# Nanobody substitutions against a Thermofilum DUF4443 protein

The target, a DUF4443 domain-containing protein from Thermofilum: MSTGSSKTYLSFLLFLYVSGGYVSRKTLSSELGLGEGVVRSHLRFLNERGLVRSVRAGNALTDSGRNGVRGLLEAMSAKRLGLAPAWELNAREAVYVLLHGYPPAENVVKLRDEAVREGADGAVIAVFDGGKFRLPPGGEDLCSYAPRLCGEVLGEAEEEDCLLVVFGERLGAAVKGLVGILLSEKAPWRPSLLESLELLLRS

The starting nanobody: QVQLVESGGGLVQAGGSLRLSCAASGSTSSFDSMGWYRQAPGKQRELVAAILLNGIIKYADSVKGRFTLSRDNAKNTVYLQMNSLKPEDTAVYYCNVKSVRSYWGQGTQVTVSS

Co-folded model of the target and the binder:
Amino acid sequence: MSTGSSKTYLSFLLFLYVSGGYVSRKTLSSELGLGEGVVRSHLRFLNERGLVRSVRAGNALTDSGRNGVRGLLEAMSAKRLGLAPAWELNAREAVYVLLHGYPPAENVVKLRDEAVREGADGAVIAVFDGGKFRLPPGGEDLCSYAPRLCGEVLGEAEEEDCLLVVFGERLGAAVKGLVGILLSEKAPWRPSLLESLELLLRS
Amino acid sequence: QVQLVESGGGLVQAGGSLRLSCAASGSTSSFDSMGWYRQAPGKQRELVAAILLNGIIKYADSVKGRFTLSRDNAKNTVYLQMNSLKPEDTAVYYCNVKSVRSYWGQGTQVTVSS
Repeated sequence: MSTGSSKTYLSFLLFLYVSGGYVSRKTLSSELGLGEGVVRSHLRFLNERGLVRSVRAGNALTDSGRNGVRGLLEAMSAKRLGLAPAWELNAREAVYVLLHGYPPAENVVKLRDEAVREGADGAVIAVFDGGKFRLPPGGEDLCSYAPRLCGEVLGEAEEEDCLLVVFGERLGAAVKGLVGILLSEKAPWRPSLLESLELLLRS
Repeated sequence: QVQLVESGGGLVQAGGSLRLSCAASGSTSSFDSMGWYRQAPGKQRELVAAILLNGIIKYADSVKGRFTLSRDNAKNTVYLQMNSLKPEDTAVYYCNVKSVRSYWGQGTQVTVSS
């Protein structure tokens, strides 16, 4: 499966995961920026694998689909995937991942740029160091800017954990931005995540 | 959405034990994290113990060896066994469960007298 197909399927899986309920094909199309025919074919693929259920109310992950996403999170040593209080970031929607492993500093700007390329308004990539989530390059405390988000993750954080926050006008754009970071060639999590995703989609 | 039923708090002498219970129910069938936070007057809410997405249980350093977190997956219930209690453990204890959103209990008072 190509990297482009992997990004698209991961975007479907994570969007449905964070939405938590049934989502229409029309909403998936607008949120993920895909034609409705493309959405329909991807949903059929996922349905055939037991990862998505389609009913009159829309489309949702099955229990197997939710467990599959949890397996992907475990493959990249993620502790949390959740929705952030986007207003703290001057945004309408935000999604975050707390995971172990911080990318080399020289790659942080490129990773943020990949999120924007995928349609996000921006991304924050902070390292947990000395009891704080620090923003490169100055080491400013993220919690001074986003105290409610920090309240959700600070207790679970350990040294050298990375907090990825991606934000945008639409939840789908934030999710696509996050997927762009997670599957970037510059991301330390990519090899394990990609391998697990390919196994999940082959079944 | 999600409802949390907390129980088990109260007054206990130093060195004593309490067991907290939190049962979660509602529209989601599973949670990525379940655990307990506490807040003493004038302090920030802090993690006490939680079962994380990867199944690992994290404890605050101040409670390690004294508190034990466990989970009954069939009942979506998390338990905190608190042994060797100290006056410093006095706080309101909040159940917390997380999926993509975070849910908090109303809190239960634990008071440890000298």

The site spans a target strand (Lys79 to Leu83), helical residues including Tyr17, Arg70 and Glu152, and a loop around Glu156. Numbering is sequential along each chain, not Kabat or IMGT. Nothing here is measured: all structures and binding effects are computed.

## Asparagine in place of Lys58

The binder's Lys58, in CDR2, hydrogen-bonds to the backbone of target Gly155 and Ala157. Against the starting design, this variant is predicted to bind far more weakly. No reliable pose emerges; asparagine is probably too short to reach the loop.

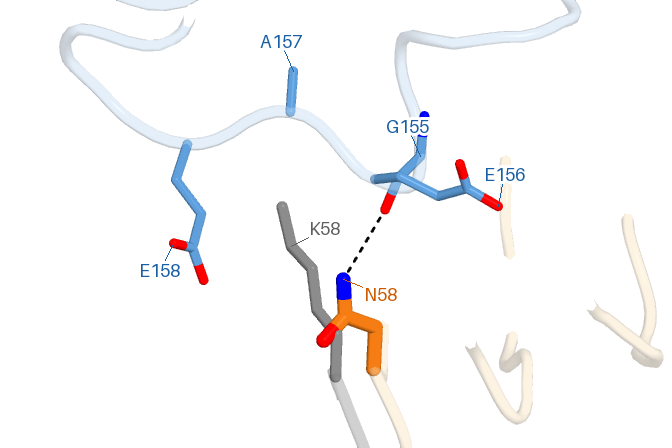
Asparagine (orange) in place of Lys58 (gray), with target Gly155 to Glu158 (blue). Only one of the repeated predictions is pictured each time, with dashes for its possible hydrogen bonds; only those that persist from model to model count as bonds in the text.

## Glutamate in place of Asp32, asparagine in place of Ser33 and Ser99

In CDR1, Asp32 hydrogen-bonds to target Tyr17 and forms salt bridges with Arg70 and Arg80, while Ser33 hydrogen-bonds to Glu156. In CDR3, Ser99's backbone bonds to Arg80. The target is predicted to associate more readily with this variant, which becomes the running best.

Glu32 keeps the Tyr17 bond and rests against Tyr17 and Arg70, without the salt bridges. Asn99 keeps its backbone bond. Asn33 bonds to both Glu156 and the Lys79 backbone, and binder Leu53 gains a backbone bond to Lys79. A firmer hold on the strand may help, but no single substitution can be credited.

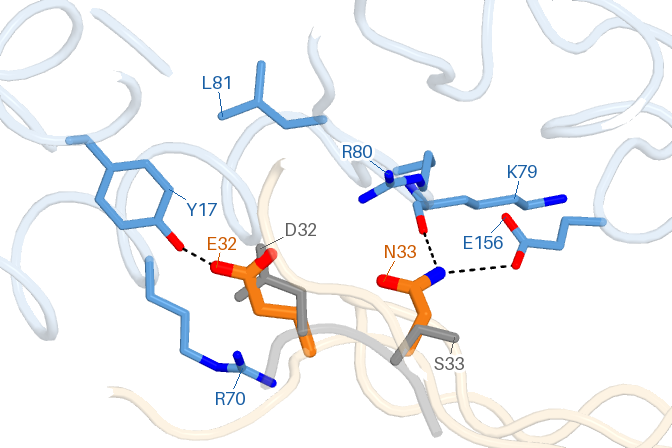
Glutamate at 32 and asparagine at 33, with target Tyr17, Arg70, Lys79, Arg80 and Glu156.

## Lysine in place of Asn33, arginine in place of Lys58, histidine in place of Ser102

Asn33 links target Lys79 and Glu156, Lys58 holds the Glu156 loop, and Ser102 in CDR3 hydrogen-bonds to Glu152. In the model, this variant looks like a large step backward, with no dependable pose. Three larger side chains may crowd these polar contacts, though their effects cannot be separated.

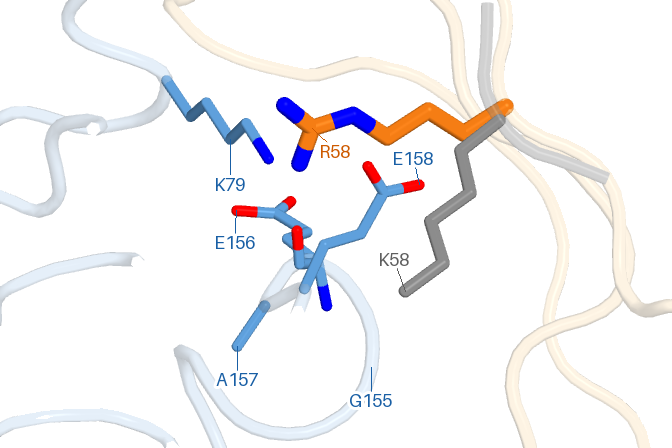
Arginine at 58, laid onto the earlier pose, with target Lys79 and Gly155 to Glu158.

## Asparagine in place of Leu52

Leu52, in CDR2, lies against target Lys79 and Glu156. Compared with the running best, predicted binding is much weaker, and the pose is uncertain. Both target residues are charged but have hydrocarbon stems, which leucine probably covers better than a polar amide does.

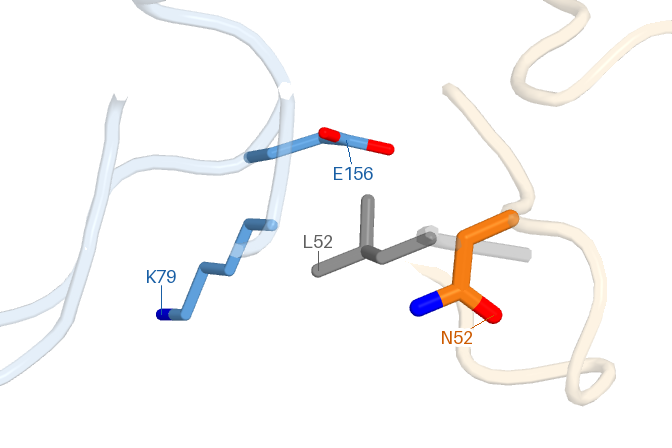
Asparagine at 52, with target Lys79 and Glu156.

## Tyrosine in place of Asn33, arginine in place of Leu52, glycine in place of Ser102

Asn33 and Leu52 both contact target Lys79 and Glu156, and Ser102 bonds to Glu152. This variant is expected to associate far less readily than the running best. It has no trustworthy pose. Crowding near Lys79 or the loss of serine's hydroxyl could each contribute.

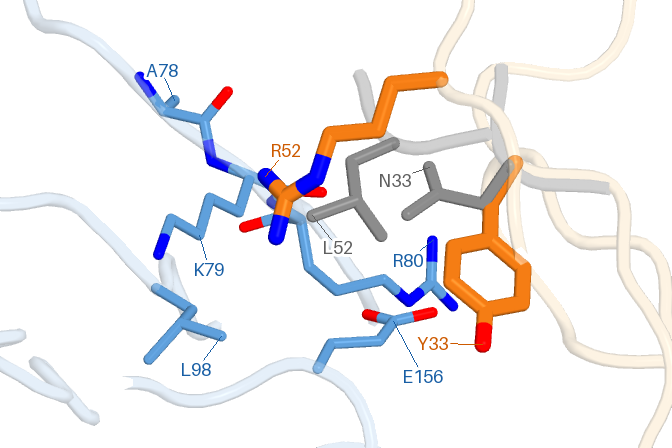
Tyrosine at 33 and arginine at 52, laid onto the earlier pose, with target Ala78 to Arg80 and Glu156.

## Tyrosine in place of Leu53

Leu53, in CDR2, nestles against target Leu73 and Ala78 to Arg80, and pairs backbones with Lys79. The prediction is a major setback.

Tyr53 touches Glu74 and Lys79 and bonds to the Glu74 backbone. However, binder residues 33, 53 and 54 all lose their hydrogen bonds to the backbone of Ala78 or Lys79. The ring probably fits leucine's niche poorly, disturbing its neighbours.

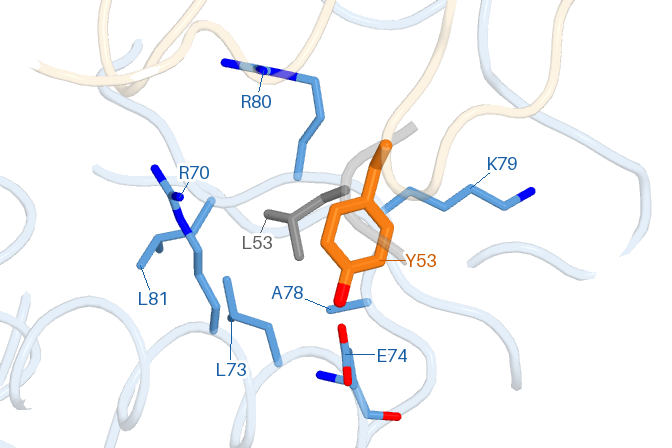
Tyrosine at 53, with target Leu73, Glu74 and Ala78 to Leu81.

## Proline in place of Asn33

Asn33 hydrogen-bonds to target Glu156 and the Lys79 backbone. Set against the running best, the variant is modelled as binding far more weakly, without a reliable pose. Proline cannot donate hydrogen bonds and may also distort CDR1.

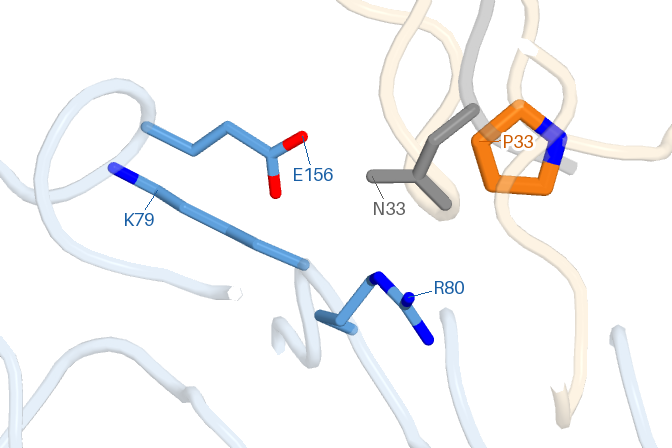
Proline at 33, with target Lys79, Arg80 and Glu156.

## Isoleucine in place of Leu53, asparagine in place of Val100, tyrosine in place of Arg101

Leu53 sits by target Leu73. In CDR3, Val100 contacts Val18 and Leu83 and pairs backbones with Leu83, while Arg101 only grazes Arg80 and Leu83. The target is predicted to take up this variant far less readily, and no clear pose results. A polar amide on the hydrophobic patch is one suspect, but isoleucine's branching or the new ring could also matter.

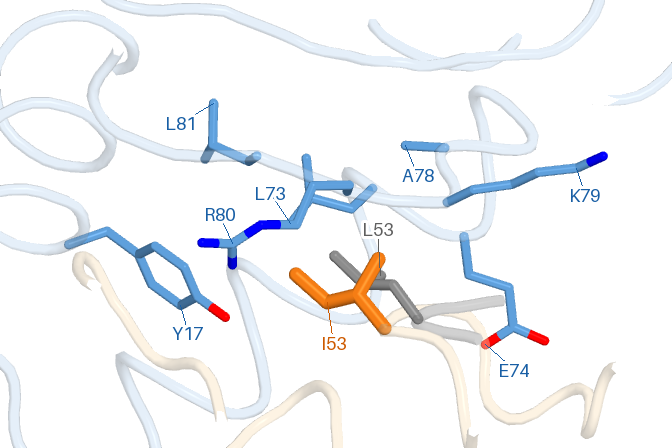
Isoleucine at 53, with target Tyr17, Leu73 and Ala78 to Leu81.

## Methionine in place of Lys58

Lys58 bonds to the backbone of target Gly155 and Ala157 and lies along Glu156 and Glu158. Computationally, this looks like a big step backward, with the pose unresolved. Methionine offers length without charge or a hydrogen-bond donor. Together with the asparagine result, this suggests the acidic loop needs both lysine's reach and its charged tip.

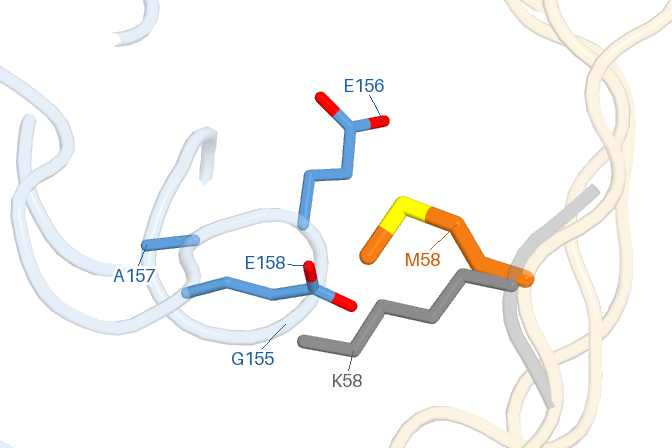
Methionine at 58, laid onto the earlier pose, with target Gly155 to Glu158.

## Lysine in place of Glu32

Glu32 hydrogen-bonds to target Tyr17 and leans on Tyr17 and Arg70. Predicted binding falls far below the running best, and the model finds no convincing pose. A positive charge is probably repelled by the nearby Arg70 and Arg80.

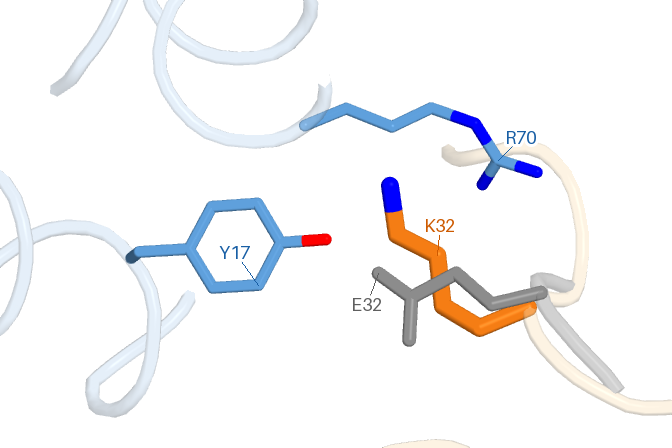
Lysine at 32, laid onto the earlier pose, with target Tyr17 and Arg70.

## Glutamate in place of Leu53

Leu53 fills the niche between target Leu73 and the strand. This variant is expected to associate much less readily than the running best.

Glu53 forms a salt bridge with Arg70, but the pose shifts and the same three bonds to the Ala78 and Lys79 backbone disappear as with tyrosine. A new charge pair apparently cannot replace leucine's fit.

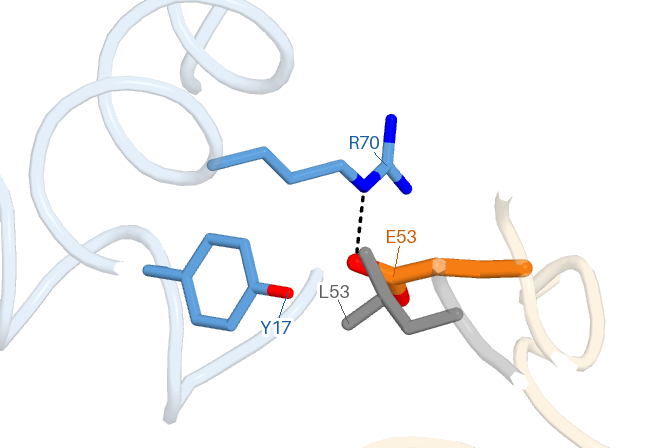
Glutamate at 53, with the old binder laid onto the new pose, beside target Tyr17 and Arg70.

## Asparagine in place of Ser102

Ser102 hydrogen-bonds to target Glu152. In the model, this variant looks like an improvement, and it becomes the running best. Asn102 bonds to the same glutamate, so the contacts do not explain the gain, although the amide may reach it more comfortably.

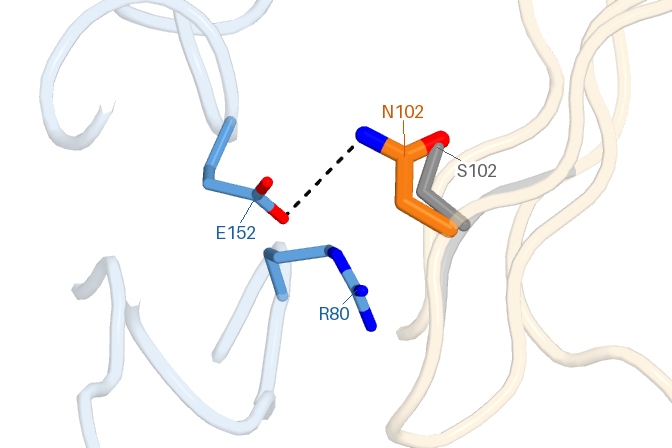
Asparagine at 102, with target Arg80 and Glu152.

## Phenylalanine in place of Leu52

Leu52 covers target Lys79 and Glu156. Against the new running best, the variant is predicted to bind more weakly.

Phe52 keeps both contacts, and binder Tyr37 gains a bond to Glu156. But binder Asn33 loses its bond to Glu156, and Lys98 its bond to the Glu152 backbone. The ring seems to preserve the nonpolar contact while unsettling the surrounding hydrogen bonds.

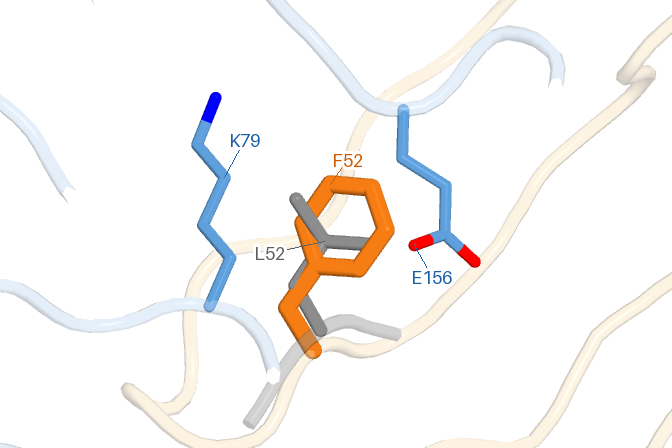
Phenylalanine at 52, with target Lys79 and Glu156.

## Tryptophan in place of Lys98

Lys98, in CDR3, forms a salt bridge with target Glu156, bonds to the Glu152 backbone and lies against the like-charged Arg80. The target is predicted to associate far less readily with this variant.

Trp98 touches Arg80 to Gly82, Tyr96 and Glu152, and bonds to the Leu81 backbone. The salt bridge is gone, however, and binder Asn99, Val100 and Asn102 lose their bonds to Arg80, Leu83 and Glu152, respectively. The bulky ring probably pushes CDR3 out of place.

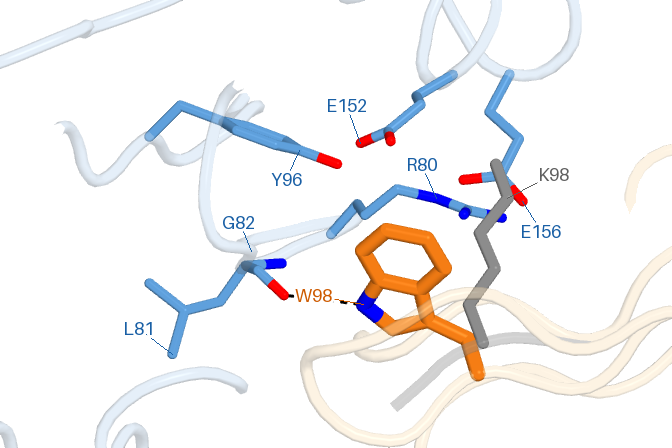
Tryptophan at 98, with target Arg80 to Gly82, Tyr96, Glu152 and Glu156.

## Asparagine in place of Leu52, with Asn102 present

Leu52 still rests on target Lys79 and Glu156. The substitution again looks like a large predicted loss, with no reliable pose. Asn102 apparently cannot make up for the missing nonpolar contact.

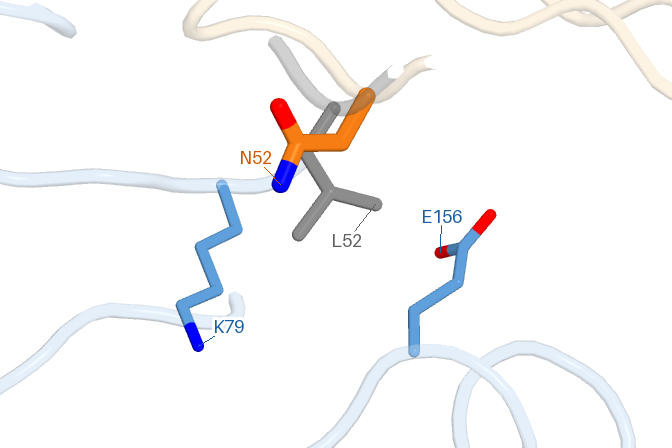
Asparagine at 52, with target Lys79 and Glu156.

## The best design and what the target wants

The best design carries Glu32, Asn33, Asn99 and Asn102. It is predicted to bind far better than the start, with a confidently modelled interface.

Its sequence: QVQLVESGGGLVQAGGSLRLSCAASGSTSSFENMGWYRQAPGKQRELVAAILLNGIIKYADSVKGRFTLSRDNAKNTVYLQMNSLKPEDTAVYYCNVKNVRNYWGQGTQVTVSS

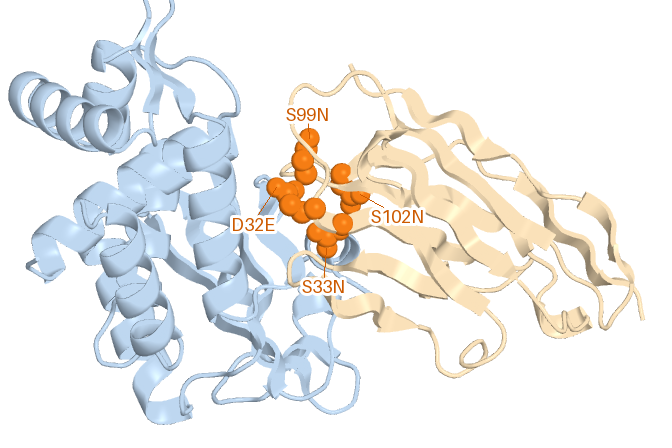
The final complex, with the target pale blue, the binder pale orange and the changed side chains as orange spheres.

The predictions favor a binder that grips the backbone of target Ala78 to Leu83 through Asn33, Leu53, Asn54 and Val100. They favor leucine at binder positions 52 and 53, over the aromatic or polar alternatives tried. Val100 covers a hydrophobic patch, though it is never varied alone.

On the acidic side, they favor lysine at 58 and 98, and small hydrogen-bond donors at 33 and 102, facing target Glu156 and Glu152. Beside target Tyr17 and Arg70, position 32 suits an acidic side chain.

The changes to avoid are a positive charge at 32, proline at 33, removing either lysine, and large rings that gain local contacts at the cost of their neighbours' hydrogen bonds.